Nanobody substitutions against a Rieske iron-sulfur domain

The starting design is a 126-residue nanobody set against the strands and loops of a Rieske (2Fe-2S) domain protein from Methanosarcinales. Structures and binding changes alike are computed, not measured in the lab.

Target: MDIKGVQVISAGSWVYVMDEKDLKEESPVSVSVNRTSIMLVKKSGKIYAVSNKCAHMECPLSRGTLDGYTIKCPCHDWIFDIRTGEFLVAKEIKIPVFRCMVSNQKIMIDMEGVKL

Starting nanobody: EVQLQASGGGLVQAGGSLRLSCAASGRLSSNSYMAWFRQAPGKEREFVTAIRLSSDSASYTDSVKGRFTISRDNAKNTVYLEMNSLKPEDTAVYYCATFDLSGYSTIYPNDDEVYWGQGTQVTVSS

In silico complex, binder last:
Amino acid sequence: MDIKGVQVISAGSWVYVMDEKDLKEESPVSVSVNRTSIMLVKKSGKIYAVSNKCAHMECPLSRGTLDGYTIKCPCHDWIFDIRTGEFLVAKEIKIPVFRCMVSNQKIMIDMEGVKL
Amino acid sequence: EVQLQASGGGLVQAGGSLRLSCAASGRLSSNSYMAWFRQAPGKEREFVTAIRLSSDSASYTDSVKGRFTISRDNAKNTVYLEMNSLKPEDTAVYYCATFDLSGYSTIYPNDDEVYWGQGTQVTVSS
């Protein structure tokens, strides 16, 4: 488990990542938080955060194809649900998902999420 | 089904201290947060701090880091907000809240997935 922040109160797990206005609907982006690559997707006004690493070969999911609530990995077409992180073919395979909060137009991610 | 009771607000001079309390009645999941939000006049409700019940990991908005401390009493199902070095800009109604990680991805301060207590007024005079 890596890094919560850089300062004295660094035990906190909610970390600012970007302004909400900069995340376009249905346009996945990647952000890096303490060496963890995270894909953000805005869909129907809600923000979803999952690991940006495909569970197969760690290809960046943010370069894949979003269809509804699924993201297709650009390398070998593995498909994950962005809400649960589950691989659609075998749901025991899961990428980490992260809880999001928006406050003062800033997106924060709870970095104490579950890692695979 | 969860009910939250917030208390401890009041009027204090700048530089002073207050302690807010939030008692939960009802069942809280170990995979939940207890949090404080605040709303100043004319502004949206904003996140102040949260503590994760499974780990006691605490997070703070930048404007209160080093001045505010969230803690909890496991035996009484209660969280506290110790507010020190108070500033006039800390003047707001403070709301206790709980939410869990099993919901959908985004928490907005006015979202139905957050359980809200009644607010308690904190006024910091200059």
């Amino acid at each position: 488990m890596d890094i919560k922040g850089v300062q004295v109160i660094s035990a906190g797990s909610w970390v600012y990542v970007m302004d909400e206005k900069d995340l376009k609907e249905e346009s996945p982006v990647s952000v890096s938080v303490n060496r963890t690559s995270i894909m953000l997707v805005k869909k129907s006004g809600k923000i979803y955060a999952v690991s940006n690493k495909c569970a197969h070969m760690e290809c960046p999911l943010s370069r894949g194809t979003l269809d509804g609530y699924t993201i297709k990995c650009p390398c070998h077409d593995w498909i994950f649900d962005i809400r649960t992180g589950e691989f659609l073919v075998a749901k025991e395979i899961k990428i980490p998902v992260f809880r999001c909060m928006v406050s003062n137009q800033k997106i924060m991610i709870d970095m104490e999420g579950v890692k695979l | 089904e969860v009910q939250l009771q917030a208390s401890g607000g009041g009027l204090v001079q700048a530089g002073g201290s207050l302690r807010l309390s939030c008692a939960a009645s009802g069942r809280l999941s170990s995979n939940s947060y207890m949090a404080w939000f605040r709303q100043a006049p004319g502004k949206e409700r904003e996140f102040v701090t949260a503590i994760r019940l499974s780990s006691d990991s605490a997070s703070y908005t930048d404007s209160v880091k080093g001045r505010f401390t969230i803690s909890r009493d496991n035996a009484k199902n209660t969280v506290y907000l110790e507010m020190n070095s108070l500033k006039p800009e800390d003047t707001a109604v403070y709301y206790c809240a709980t939410f869990d990680l099993s919901g959908y991805s985004t928490i907005y301060p006015n979202d139905d997935e957050v359980y809200w207590g009644q607010g308690t007024q904190v006024t910091v005079s200059s």

Numbering is sequential along each chain, not by an antibody scheme. The binder's CDR1 and CDR2 meet target residues 11–14, Asp110 and Glu112. Its CDR3 follows the target strand from Arg99 to Val102, and framework Phe37 and Phe47 rest on target Met101. Each mutant is made from, and compared with, the running best, initially this design.

Is predicted binding stronger or weaker with Arg52→Ile/Ser57→Gln/Ser105→Thr/Thr106→Met?

Result: Much weaker, with no reliable pose. The substitutions remove Arg52's salt bridge to target Asp110 and the Ser57 and Thr106 hydroxyls that bond to target backbone. Their effects cannot be separated.

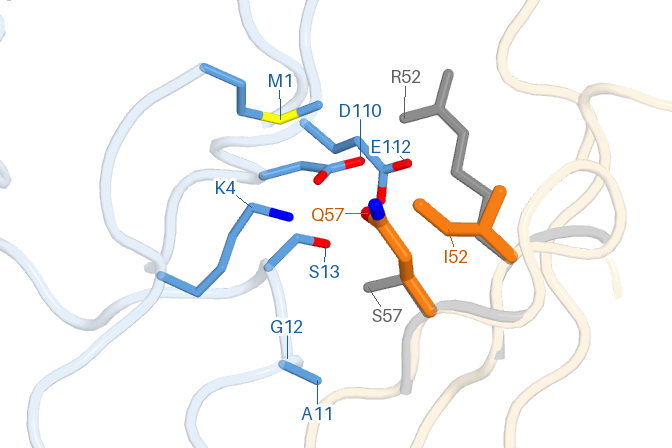
Ser57→Gln and Arg52→Ile on the earlier pose near target Ala11, Asp110 and Glu112, with old side chains gray, new ones orange and target residues blue. These views use one predicted model apiece and draw its polar contacts as dashes; a bond that most other predictions lack is treated as absent in the text.

Would predicted binding suffer with Tyr33→Arg in CDR1?

Result: Yes, severely. Tyr33 hydrogen-bonds to target Ser13 and Asp110 and lies against target Trp14. Arginine finds no dependable pose, probably because it cannot replace the ring's packing.

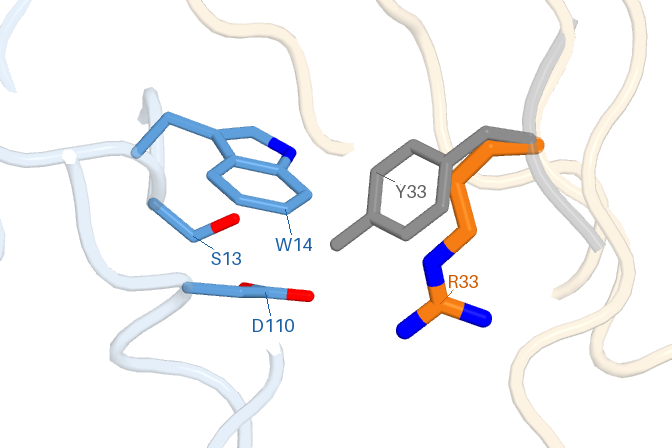
Tyr33→Arg on the earlier pose, with target Ser13, Trp14 and Asp110.

Does Ser57→Asp in CDR2 make the modelled binder stick better?

Result: No, far worse, and its placement becomes uncertain. Serine hydrogen-bonds to target Glu112 and the Ala11 backbone; aspartate presumably offers a repelling charge where a donor is needed.

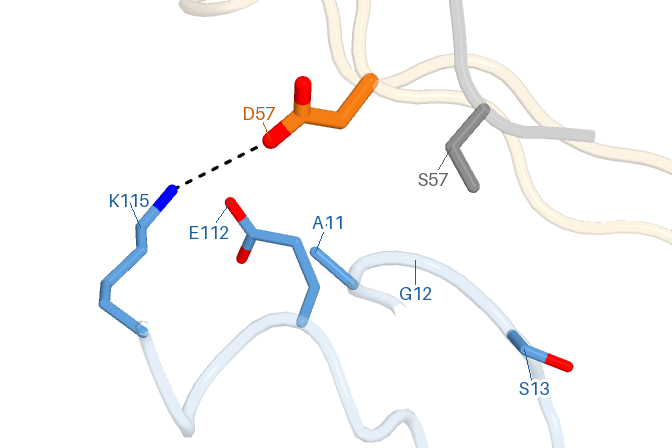
Ser57→Asp with target Ala11 and Glu112.

Does the Arg52→His mutant gain or lose predicted affinity?

Result: It loses a great deal and has no clear pose. Shorter and mostly neutral, histidine is unlikely to reproduce this CDR2 arginine's contacts with target Asp110 and Glu112.

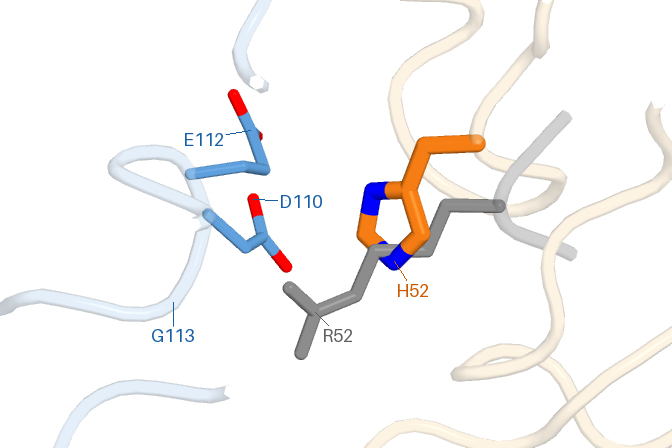
Arg52→His with target Asp110 and Glu112.

True or false: Asp112→Pro in CDR3 boosts predicted affinity.

Result: False; it falls. Neither residue steadily touches the target, but binder Phe99 loses target Trp14 and Met101, and Ile107 loses target Arg99. Proline may reshape the loop.

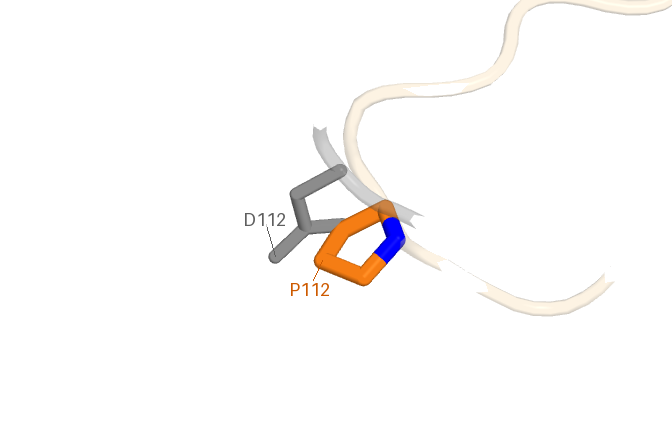
Asp112→Pro, with no target residue close enough to draw.

True or false: Glu113→Tyr in CDR3 weakens predicted binding.

Result: True, greatly. Glutamate forms a salt bridge with target Arg99, which neutral tyrosine cannot, and the mutant has no trustworthy pose.

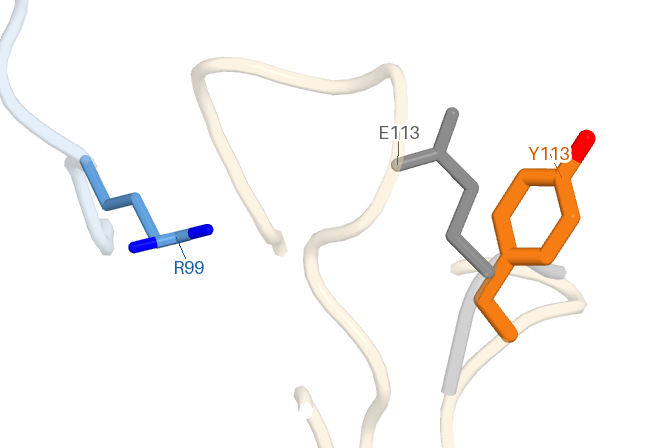
Glu113→Tyr with target Arg99.

Is modelled binding stronger or weaker with Arg52→Tyr?

Result: Weaker. The salt bridge to target Asp110 disappears, and tyrosine only grazes target Glu112. New packing by Phe47 on target Trp14 and Ser57 on target Glu112 does not compensate. Like histidine, tyrosine suggests that this acidic patch favors a positive charge.

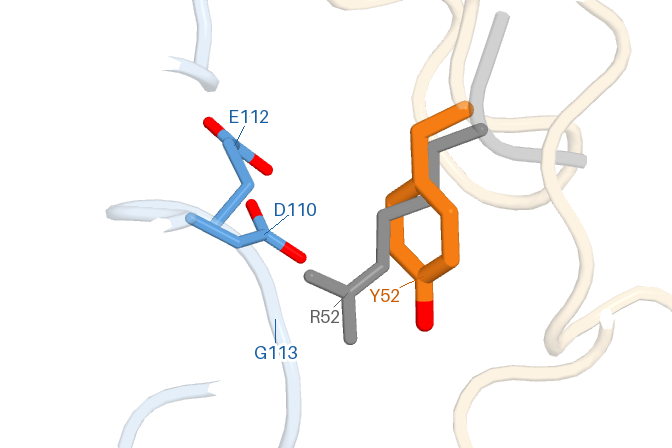
Arg52→Tyr with target Asp110 and Glu112.

Would Asn31→Ser/Tyr33→Phe in CDR1 harm predicted binding?

Result: Yes, badly, leaving no reliable pose. Asn31 has no steady target contact, while phenylalanine lacks the hydroxyl that bonds to target Ser13 and Asp110. Neither substitution is tested alone.

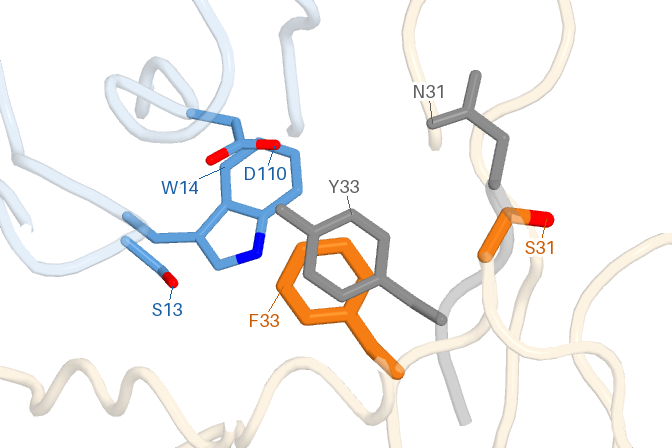
Tyr33→Phe and Asn31→Ser with target Ser13, Trp14 and Asp110.

Does Glu113→Val improve the predicted hold on the target?

Result: No, it worsens it, and the pose is uncertain. Valine, like tyrosine, cannot form the salt bridge to target Arg99, which appears to matter in the starting design.

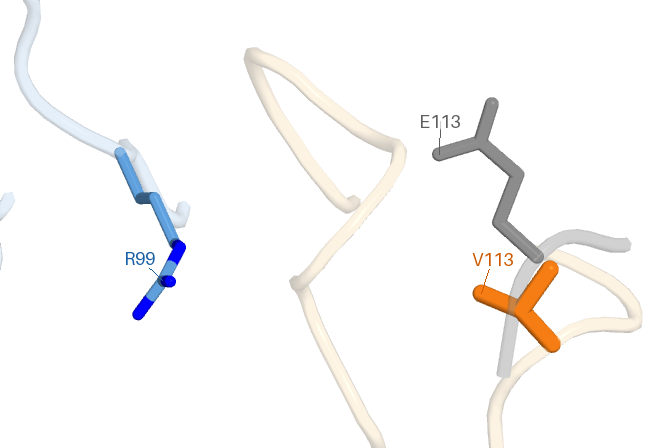
Glu113→Val with target Arg99.

Does Tyr33→Phe/Leu101→Val/Gly103→Tyr/Tyr108→Arg gain or lose predicted affinity?

Result: It gains, and becomes the running best. Arg108 turns a hydrogen bond with target Glu20 into a salt bridge and keeps the contacts with target Gly45 and Val102, although target Lys42 is nearby. Phe33 packs against target Ser13 and Trp14. Val101 reaches target Trp14 and bonds through its backbone to target Arg99, while Tyr103 has no steady contact. Ile107's packing and Glu113's salt bridge with target Arg99 are lost, so that bridge is dispensable here. The credit belongs to the combination.

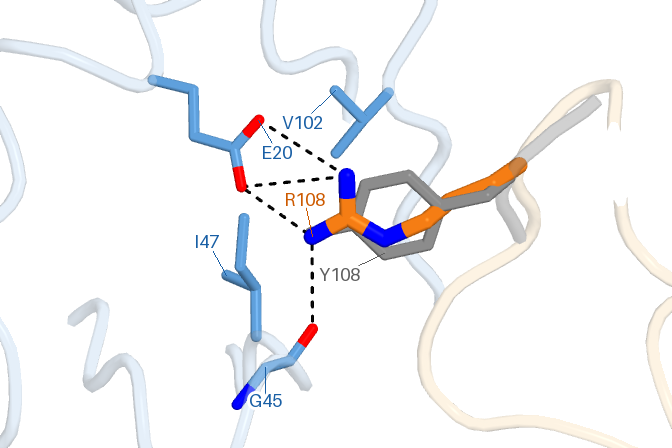
Tyr108→Arg with target Glu20, Gly45 and Val102.

True or false: Asn31→Ser/Tyr104→Gly raises predicted affinity.

Result: True, and both are carried forward. Tyr104 only brushes target Arg99, whereas Gly104 makes a backbone hydrogen bond with target Phe98, perhaps because glycine lets CDR3 approach the strand. Phe33 and Tyr103 now pack on target Arg99, which Ser31 grazes and the like-charged Arg52 nears. Asn31→Ser and Tyr33→Phe, harmful as a pair earlier, now coexist, so context evidently matters.

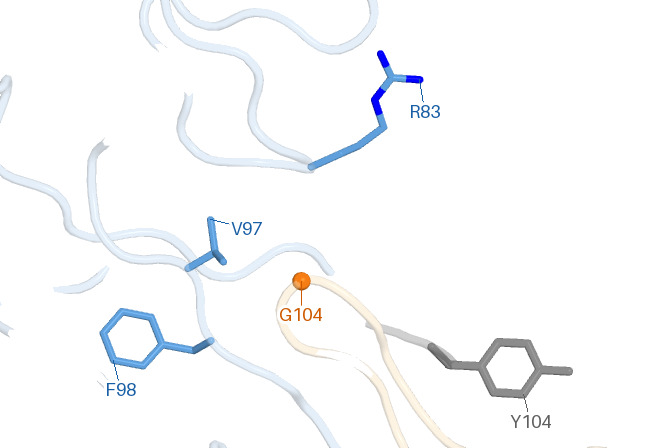
Tyr104→Gly with target Arg83, Val97 and Phe98, the old binder laid onto the new pose.

True or false: Phe99→Ala/Ser102→Ala/Ser105→Asn/Arg108→Met lowers predicted affinity.

Result: True, sharply, with no dependable pose. These CDR3 substitutions remove a ring lying on target Trp14 and Met101 and the charge paired with target Glu20. Either loss could matter, as could altering Ser105, whose backbone bonds to target Cys100; Ser102 makes little contact.

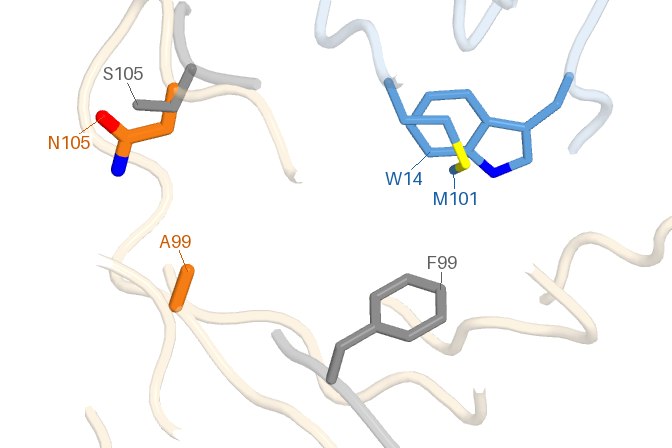
Ser105→Asn and Phe99→Ala with target Trp14 and Met101.

Is predicted binding stronger or weaker with Phe33→Leu/Arg108→Tyr?

Result: Much weaker, with no clear pose. Leucine removes the ring against target Trp14 and Arg99, and tyrosine gives up the salt bridge to target Glu20. Tyr108 is accommodated in the starting design, so the ring is a plausible suspect.

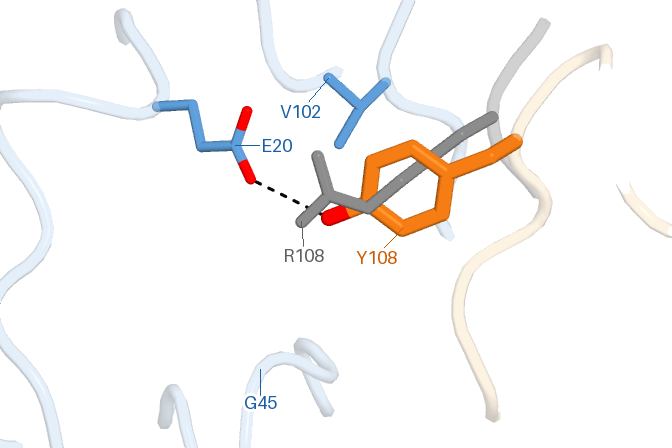
Arg108→Tyr with target Glu20, Gly45 and Val102.

Would Ser55→Asp in CDR2 hurt predicted binding?

Result: No, it improves, giving a new running best. The local contacts do not explain this: a hydrogen bond to target Glu112 gives way to neighboring negative charges. Elsewhere, Tyr103 gains a hydrogen bond to target Glu112, Ser59 gains one to target Ser13, and Phe33 packs on target Asp110. These may outweigh the contacts Ser57, Phe99 and Pro109 lose with target Glu112, Met101 and Ser103, respectively.

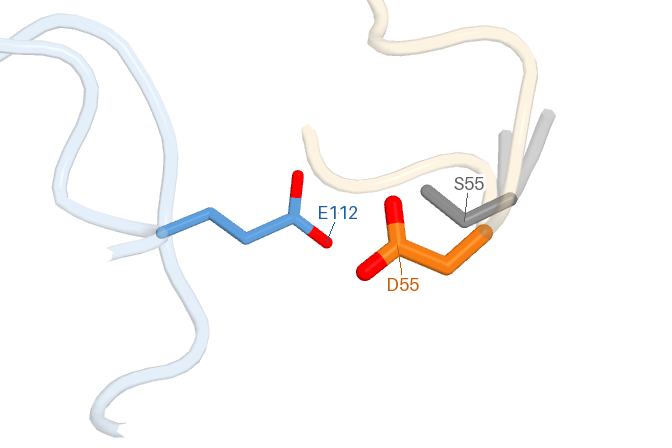
Ser55→Asp with target Glu112.

Does Phe33→Met make the modelled binder hold more tightly?

Result: No, far less tightly, and without a reliable pose. Phenylalanine packs against target Trp14, Arg99 and Asp110. Methionine is also hydrophobic but flexible, so the site seems to favor a flat ring, consistent with the arginine and leucine mutants.

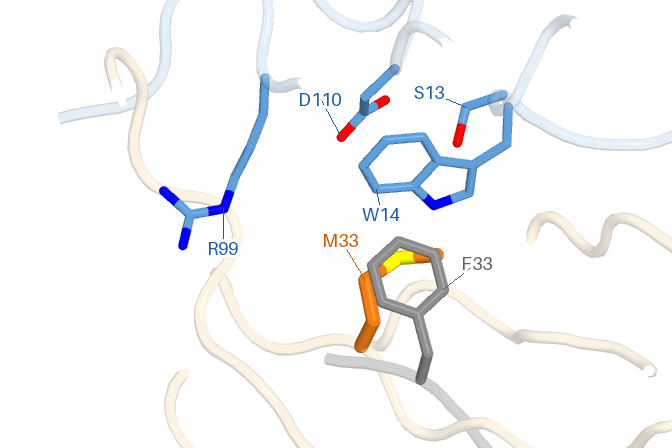
Phe33→Met with target Trp14, Arg99 and Asp110.

Does Tyr103→Asn/Ser105→Gly/Ile107→Val/Arg108→Glu gain or lose predicted affinity?

Result: It loses heavily and has no settled pose. Tyr103's ring, lying on target Arg99 and Val114, is gone, and Glu108 would face the like-charged target Glu20. Ser105 and Ile107, which pair with the target strand's backbone, also change, so no single cause stands out.

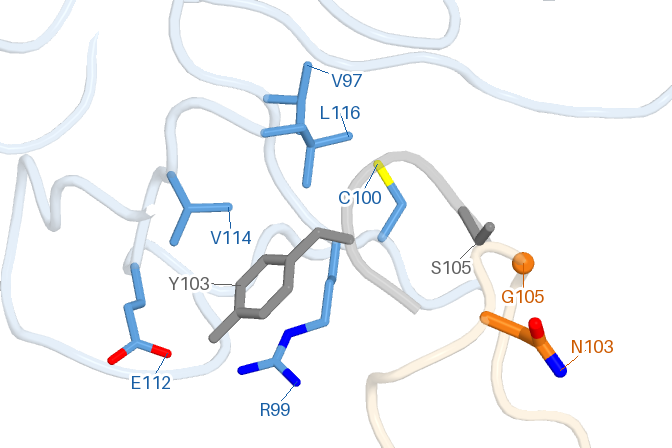
Tyr103→Asn and Ser105→Gly on the earlier pose, with target Arg99, Cys100, Glu112 and Val114.

True or false: Tyr103→Gly/Arg108→Tyr increases predicted affinity.

Result: False; it drops steeply. Gly103 only skims target Arg99, losing tyrosine's packing and its hydrogen bonds to target Arg99 and Glu112. Tyr108 still meets target Glu20, Gly45 and Val102, but without a salt bridge. Phe33 also leaves target Arg99, and Arg52 loses its bridge to target Glu112; a few gains elsewhere do not compensate. Both starting residues seem poorly suited to the remodelled interface.

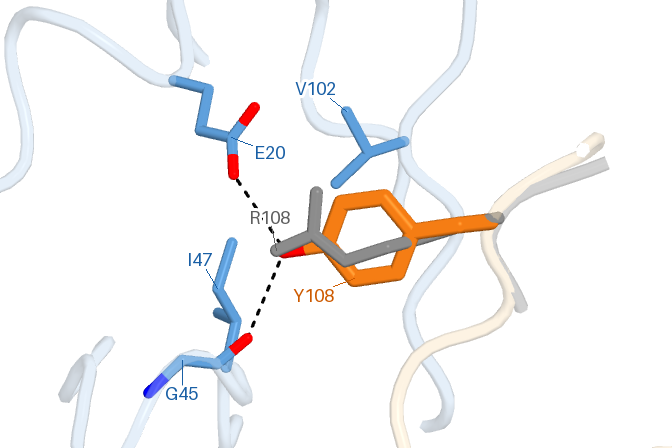
Arg108→Tyr with target Glu20, Gly45 and Val102.

True or false: Ser105→Phe/Pro109→Trp weakens predicted binding.

Result: True, markedly, leaving no trustworthy pose. Ser105's backbone bonds to target Cys100, and Pro109 rests on target Met101. Two bulky rings may crowd this close-fitting stretch of CDR3.

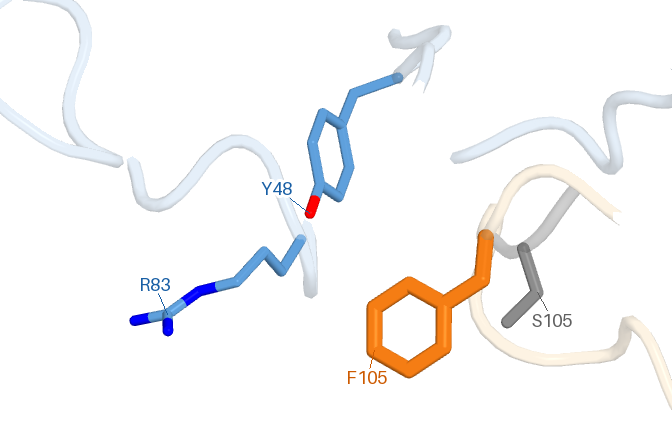
Ser105→Phe with target Tyr48 and Arg83.

The best design overall carries Asn31→Ser/Tyr33→Phe/Ser55→Asp/Leu101→Val/Gly103→Tyr/Tyr104→Gly/Tyr108→Arg. Its interface is confidently modelled, and it is predicted to bind far better than the start.

Final nanobody: EVQLQASGGGLVQAGGSLRLSCAASGRLSSSSFMAWFRQAPGKEREFVTAIRLSDDSASYTDSVKGRFTISRDNAKNTVYLEMNSLKPEDTAVYYCATFDVSYGSTIRPNDDEVYWGQGTQVTVSS

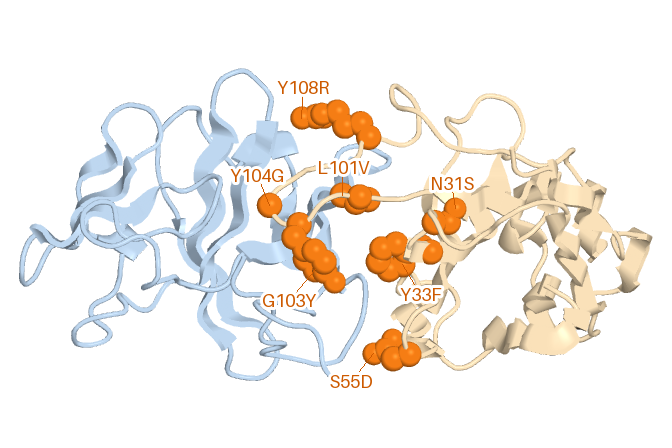
The whole final complex, with the target pale blue, the binder pale orange and side chains that differ from the start as orange spheres.

The predictions favor a CDR3 that pairs its backbone with target Phe98, Cys100 and Val102, using small residues at binder positions 104 and 105, followed by Thr106 and Ile107. Target Trp14 and Met101 take hydrophobic cover from binder Phe33, Phe47, Val101, Ile107 and Pro109. Position 33 favors an aromatic ring, and position 103 a tyrosine reaching target Arg99 and Glu112. Arginines suit the acidic sites: binder 52 at target Asp110 and Glu112, and binder 108 at target Glu20, though the evidence for 103 and 108 comes from combined substitutions.

The predictions disfavor replacing Arg52, losing the ring at 33, placing proline at 112 and adding bulk at 105 and 109 together. Replacing binder Glu113 is also costly in the starting design. Charge alone is an incomplete guide: near target Glu112, aspartate is disfavored at binder 57 in the starting design but favored at 55 in the later one.